Shaping a minibinder against a thioredoxin-like protein

Our starting design is a 67-residue minibinder whose two helices, joined by a loop, lie against a eukaryotic thioredoxin-like protein. All structures and binding effects here are model predictions, not experimental findings.

The target sequence: MGVLVVPQAPQPAARMSYMLPHLHNGWQVDQAILSEEDRVVVIRFGHDWDPTCMKMDEVLYSIAEKVKNFAVIYLVDITEVPDFNKMYELYDPCTVMFFFRNKHIMIDLGTGNNNKINWAMEDKQEMIDIIETVYRGARKGRGLVVSPKDYSTKYRY

The starting binder: MSKEKKEKKEKKEKKEEKAMELNEIYDIVGKALYEALVSKGFSRSEIISIMQVLVNIRQKLIKKILN

Structure prediction before any mutation:
């Protein structure tokens, strides 16, 4: 092996998306959603390079260890994996969705869109509280939960 | 469907196809720009600010195409 000019490693903060597991095709997404019997599967659809996704991914990375007992977090690039774009209307720069036991779990955020979070939620505790709420409701067999915080005044859909 | 309605549907579909093609181009450019900024050691906040400019330009151009 010849000597390569090694690029300087990216800054840790700039690489937050790289620190979370990525799913690279539709089969991997399906398997990730199927593989968890007792945890919420949290999927961020978008692009690692998108500034909204970068903000969301920092939060998701920072909380991943804290929520590991009841959630697992994956990232999906919507150009690499277009399989779900029409079905879930993945036309926003950043979309976070929740799945439990192979079911999409809806959450009433007060925004008028119960299917997804499509903005950069920058507060770590708010995201933890939402994931925990999804977990507790989904375990009871609910397909729709109510967010502990109302987002209607800031993020009306 | 009347001829007028069919022609309006076809024009709308052409604009939507051009918007999709522009979005695909911006995805390629966005990924390449992001990776370059990361490799050159720009901070997260600098990268976010730069990528936001690209996103704003894309949004403006898409609106013009769809109008």
């Amino acid at each position: 092996m010849g000597v390569l000019v090694v690029p300087q490693a990216p800054q840790p903060a700039a690489r937050m998306s790289y620190m979370l597991p990525h799913l690279h095709n539709g089969w991997q997404v399906d398997q990730a959603i199927l593989s968890e019997e007792d945890r919420v599967v949290v999927i961020r659809f978008g692009h690692d390079w998108d500034p909204t996704c970068m903000k969301m991914d920092e939060v998701l990375y920072s909380i991943a260890e804290k929520v590991k007992n009841f959630a697992v977090i994956y990232l999906v690039d919507i150009t690499e994996v277009p399989d779900f774009n029409k079905m879930y209307e993945l036309y926003d720069p950043c979309t976070v969705m929740f799945f439990f036991r192979n079911k999409h779990i809806m959450i009433d955020l007060g925004t008028g869109n119960n299917n997804k979070i499509n903005w950069a939620m920058e507060d770590k505790q708010e995201m933890i509280d939402i994931i925990e709420t999804v977990y507790r409701g989904a375990r009871k067999g609910r397909g729709l939960v109510v967010s502990p915080k109302d987002y209607s005044t800031k993020y009306r859909y | 469907m009347s001829k007028e309605k069919k022609e309006k549907k076809e024009k709308k579909e052409k604009k939507e196809e051009k918007a999709m093609e522009l979005n695909e181009i911006y995805d390629i450019v966005g990924k390449a720009l992001y990776e370059a900024l990361v490799s050159k050691g720009f901070s997260r906040s600098e990268i976010i600010s730069i990528m936001q400019v690209l996103v704003n330009i894309r949004q403006k151009l898409i609106k013009k195409i769809l109008n």

On the binder's first helix, D27, K31 and Y34 gather around target W49, with Y34 also reaching target M54. On the second, R44, I47 and I48 meet that same methionine, while M51, Q52 and V55 rest on target P51. Each trial mutates the working design, the best binder so far.

We begin with binder I47, which lies against target M54. What's I47T likely to do to binding? Likely nothing much. Threonine still touches the methionine, so a smaller branched side chain seems sufficient, although binder Y34 loses target Y18 and binder R44 stops packing against target E58. The working design keeps isoleucine.

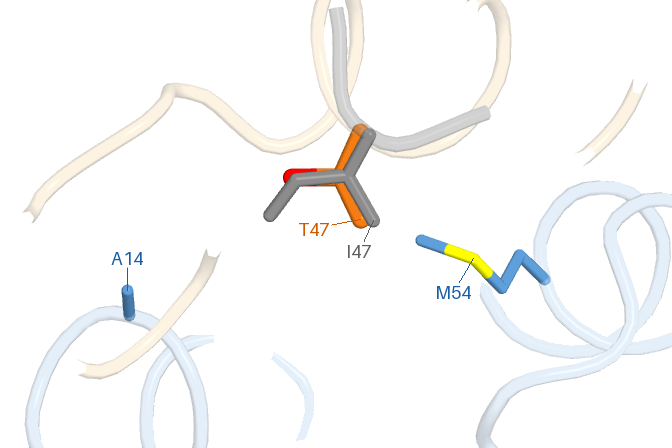
I47T beside target A14 and M54, with the old side chain gray, the new one orange and target residues blue. These views use one predicted model apiece and draw its polar contacts as dashes; the text counts only contacts that most of the models share.

Binder D27 leans on target W49 and hydrogen-bonds to target T79, while binder Q52 touches target P51. Assume D27S+Q52K were introduced. Is binding predicted to drop? Yes, steeply, and the binder can no longer be placed reliably. Losing the hydrogen bond or adding positive charge might be responsible, but the pair cannot tell us which.

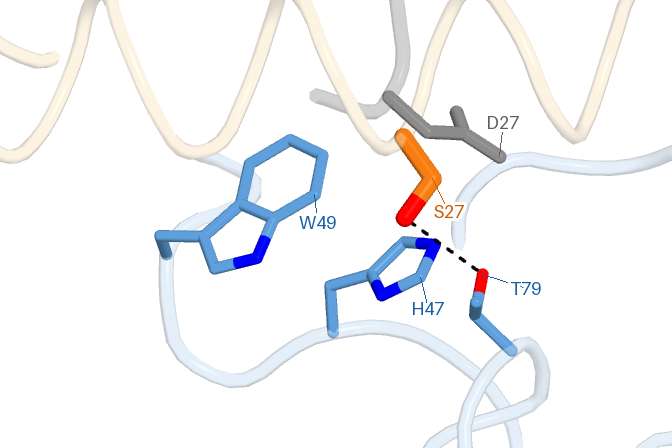
D27S beside target H47, W49 and T79.

G41, in the binder's loop, makes no lasting contact with the target. Is predicted binding lower or higher after G41Q? Much lower, with no dependable arrangement of the complex. Contacts don't explain this. Glycine allows backbone angles that other residues resist, so the turn between the helices may need it.

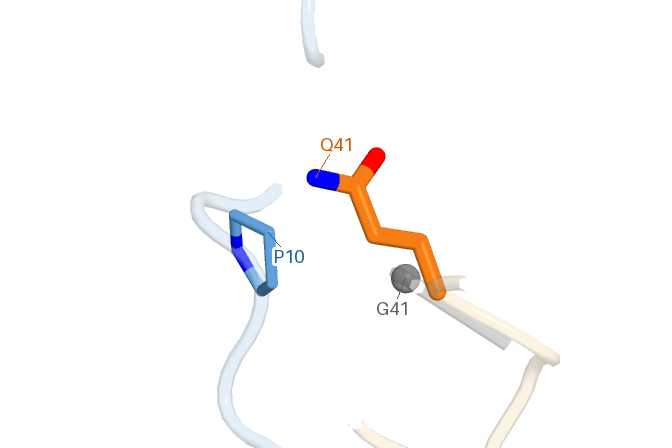
G41Q with target P10.

On the second helix, I48 touches target M54 and K55, and V55 touches target P51. Will I48Y+V55E let the binder engage more strongly? Yes, the prediction is for stronger binding, and both mutations enter the working design. Y48 keeps the old partners and adds target P51, while E55 stays on that proline despite the like charge of target D50 nearby. Elsewhere, binder Y34 and R44 give up some contacts. The broad tyrosine ring may cover this target helix better, but either mutation could supply the gain.

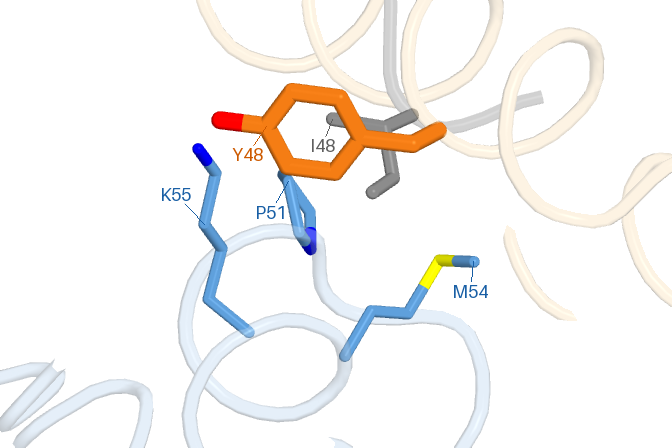
I48Y beside target P51, M54 and K55.

Farther along that binder helix, R58 only grazes target W49. What's R58V likely to do to binding? Likely diminish it greatly. Valine finds no steady partner, and the binder shifts: its M20 reaches target Y91 and its Y26 reaches target W49 and D50, while its Y34, R44 and I47 lose contacts. Valine's poor fit to helices may contribute, though the contacts give no clear explanation.

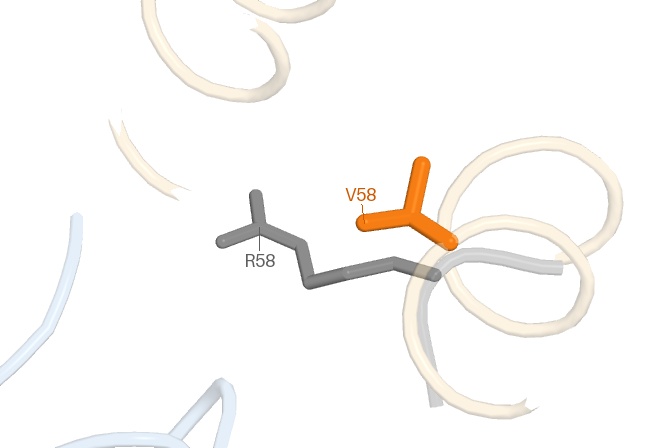
R58V, with the old binder laid onto the new pose and no target residue close enough to draw.

Binder R44 now touches target M16 and M54, hydrogen-bonding to the latter's backbone, and binder R58 still skims target W49. Suppose we introduce R44F+R58E. Is binding predicted to drop? Yes, sharply, and no trustworthy pose emerges. Phenylalanine cannot make that hydrogen bond, and the pair removes considerable positive charge; either might matter.

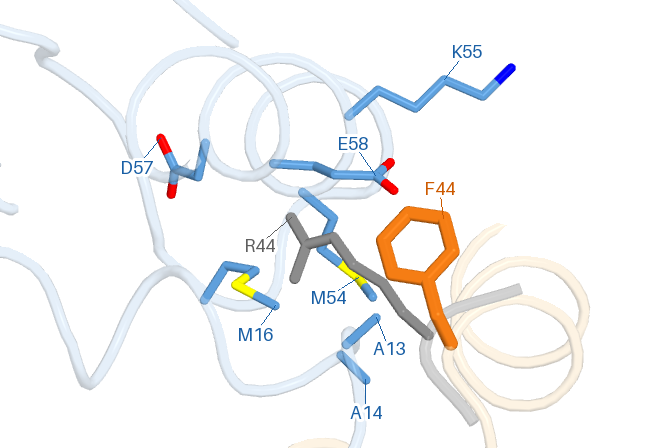
R44F among target residues including M16, M54 and E58.

Binder Y48 spans target P51, M54 and K55, with binder E55 beside target D50 and P51. Is modelled binding lower or higher after Y48R+E55V? Far lower, leaving the binder's placement uncertain. This sequence differs from our starting one only by arginine at 48, which suggests that a positive charge is unwelcome so near target K55.

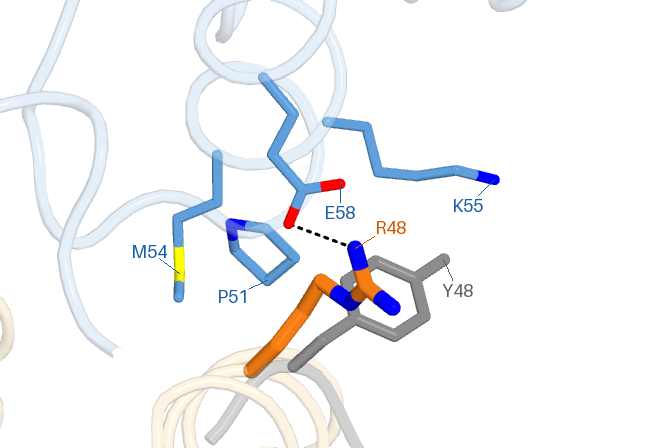
Y48R beside target P51, M54, K55 and E58.

Binder D27 rests on target W49, and binder I47 on target M54. Will D27S+I47W let the binder engage more strongly? No, it is predicted to engage far less strongly, without a credible docking position. Tryptophan may be too bulky where isoleucine and threonine both fit, but D27S has now appeared in two poor pairs and may share the blame.

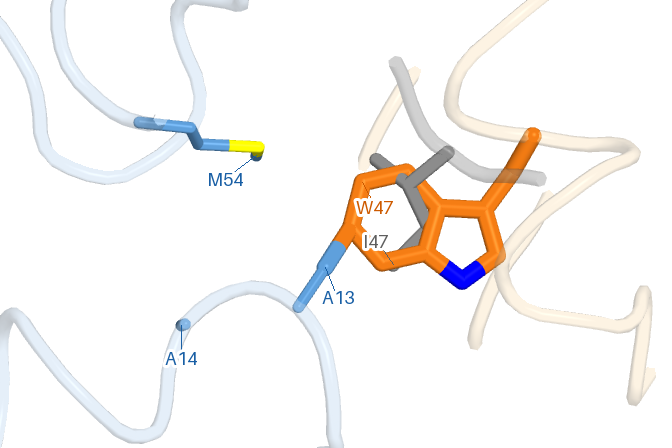
I47W beside target A13, A14 and M54.

Binder Y34 lies against target D48, W49 and M54, and binder Y48 against target P51, M54 and K55. What's Y34K+Y48I likely to do? Likely weaken binding severely; the model cannot settle on a complex. Removing both rings plausibly uncovers the hydrophobic patch around target M54, though we cannot divide the cost between them.

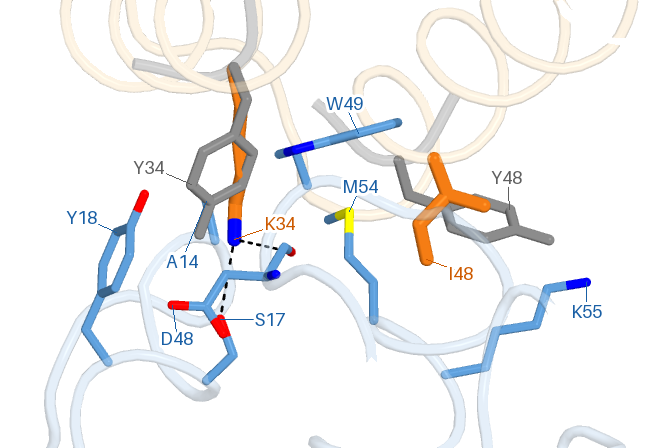
Y34K+Y48I among target residues including D48, W49, M54 and K55.

Return to binder R44, on target M16 and M54, and binder R58, at the edge of target W49. Assume R44K+R58F were introduced. Is binding predicted to drop? No, it's predicted to rise, and the working design takes both. K44 merely brushes target A13, and F58 has no steady target contact. The binder shifts, bringing its E16 and A19 onto target Y91, though E16 also nears the negative target E89. Binder Y34 leaves target D48, and binder I47 leaves target M54. The benefit may come from this reseating, but R58V also brought the binder to target Y91, so reaching it cannot be the whole story.

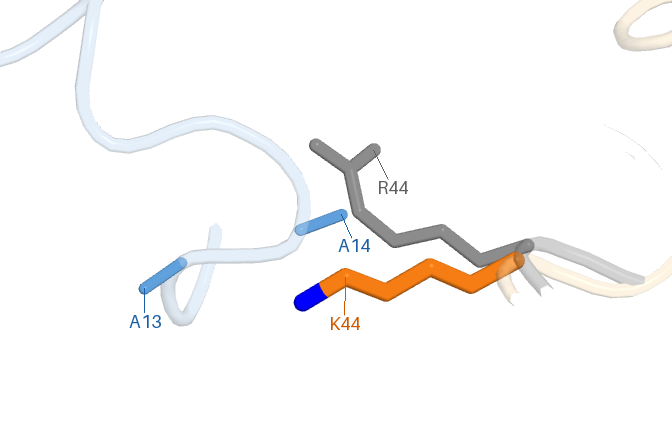
R44K near target A13 and A14, with the old binder laid onto the new pose.

G30, in the binder's first helix, just reaches target W49. Is predicted binding lower or higher after G30W? Lower. The binder adopts a different pose, with W30 against target R142 and hydrogen-bonded to the backbone of target L144. Glycine probably leaves room for target W49 that a large ring would take away.

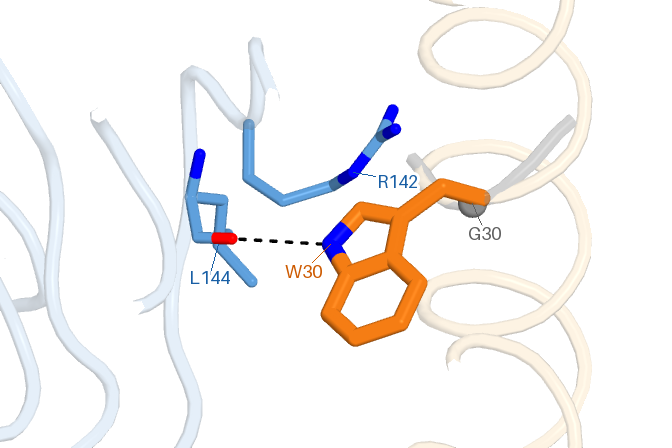
G30W near target R142 and L144, with the old binder laid onto the new pose.

Q59, on the second helix, hydrogen-bonds to the backbone of target Y91 and touches target P93. Will Q59I let the binder engage more strongly? No, about as strongly, by the prediction. Isoleucine loses the hydrogen bond but keeps the proline contact, so nonpolar packing may compensate. Glutamine stays.

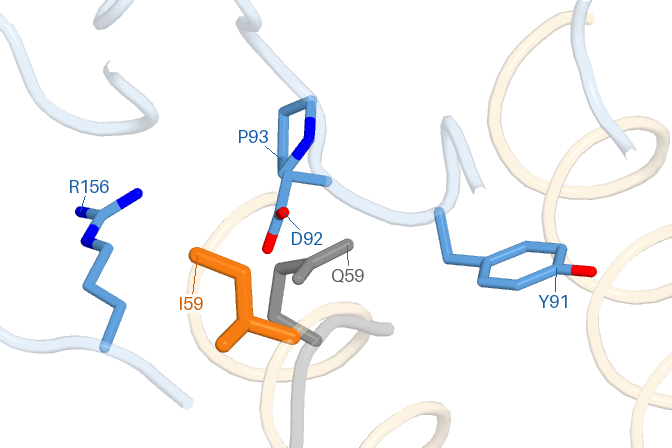
Q59I beside target Y91, D92, P93 and R156.

Binder D27 now presses against target H47, W49 and T79, hydrogen-bonding to the histidine and threonine, with target D77 nearby. What's D27A likely to do to binding? Likely enhance it, and alanine joins the working design. It makes only glancing contact with target H47, W49 and T79. Why might giving up hydrogen bonds help? Aspartate is costly to strip of water and is repelled by target D77, and those penalties may outweigh its bonds. Alanine also suits a helix.

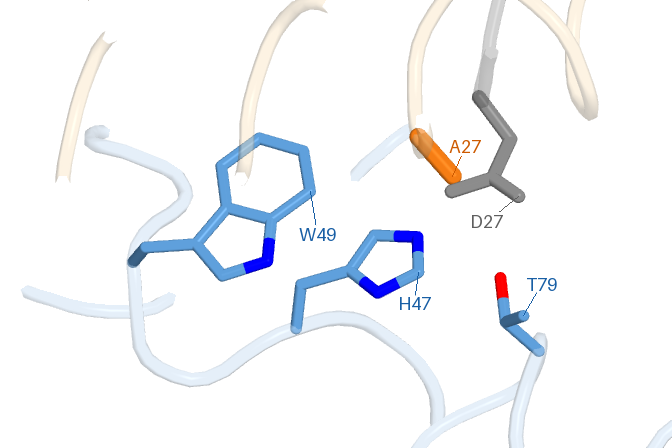
D27A beside target H47, W49 and T79.

Binder K44 now touches target A13 and forms a salt bridge with target E58. Suppose K44E reverses its charge. Is binding predicted to drop? No, it's predicted to stay about level. Glutamate still touches target A13, although the bridge disappears, as does binder Q59's hydrogen bond. The bridge seems to add little, perhaps because water competes for both charges. Lysine stays.

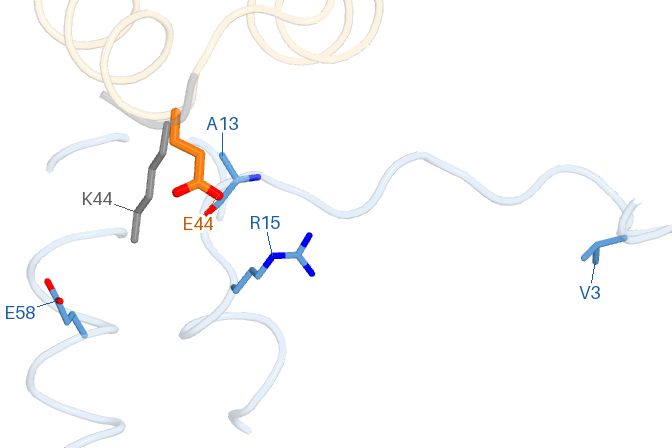
K44E beside target V3, A13, R15 and E58.

On the first helix, K31 lies along target W49. Is computed binding lower or higher after K31R? Neither; it is essentially the same. Arginine preserves that contact and adds a salt bridge to target D77. The long stem that both side chains lay against the ring probably matters more than the extra charge pairing, and K31 remains.

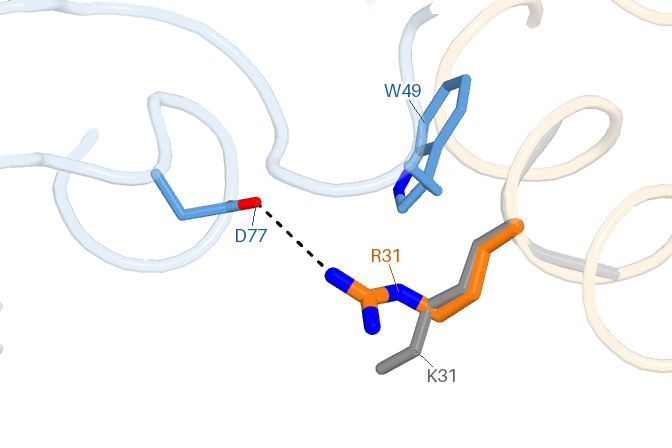
K31R beside target W49 and D77.

Binder Y26, also on the first helix, touches target W49 and hydrogen-bonds to target D50, while binder K44 meets target A13 and E58. Will Y26R+K44V let the binder engage more strongly? No, it is expected to engage much less strongly. R26 forms a salt bridge with target D50 but leaves target W49, and V44 has no steady partner. Since K44E lost its bridge harmlessly, the missing aromatic packing is a reasonable suspect, though valine may also hurt.

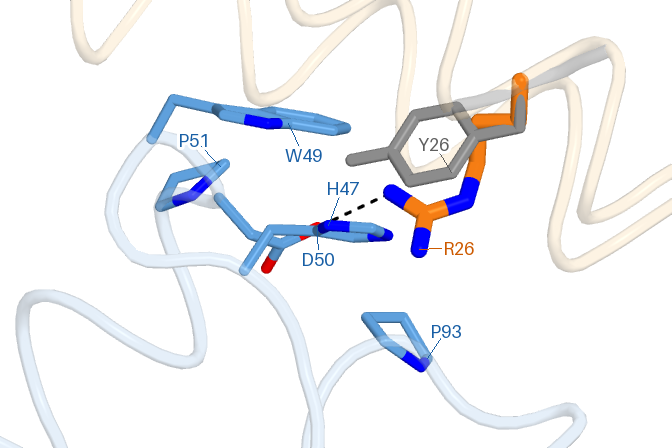
Y26R among target H47, W49, D50, P51 and P93.

Binder A27 lightly touches target H47, W49 and T79. What's A27L likely to do to binding? Likely diminish it greatly. Leucine settles against target W49, but binder Q59 loses its hydrogen bond to target Y91. The larger side chain may crowd this spot and disturb how the helices sit.

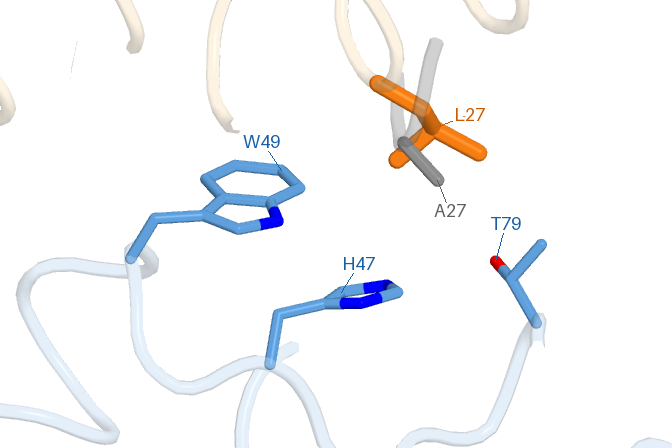
A27L beside target H47, W49 and T79.

The best design overall therefore carries D27A+R44K+I48Y+V55E+R58F. It is predicted to bind far better than the starting design, and its interface is modelled with confidence.

The final binder: MSKEKKEKKEKKEKKEEKAMELNEIYAIVGKALYEALVSKGFSKSEIYSIMQVLENIFQKLIKKILN

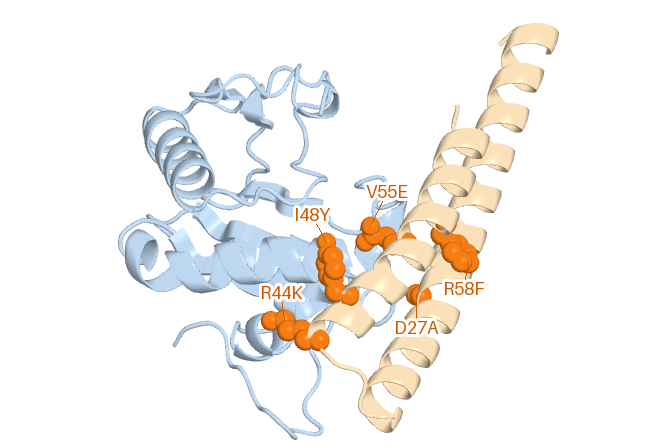
The whole final complex, with the target pale blue, the binder pale orange and side chains that differ from the start as orange spheres.

So what does this target want from a binder? The predictions favor aromatic and nonpolar cover over target W49, P51 and M54, supplied by binder Y26, Y34, Y48 and M51, with lysine or arginine at 31. Around this core, binder E55 hydrogen-bonds to target T52, binder E16, A19, M20, N23 and L66 gather on target Y91, and either glutamine or isoleucine at 59 serves against target P93.

They also favor small residues at particular binder positions: alanine at 27, glycine at 30 and glycine in the turn at 41. Binder K44 and F58 are favored as a pair, as are Y48 and E55, while salt bridges from 31 and 44 seem to buy little. The predictions argue against bulk at 27 or 30, glutamine at 41, valine at 58 and, on the less certain evidence of paired mutations, trading the interface tyrosines for positively charged side chains.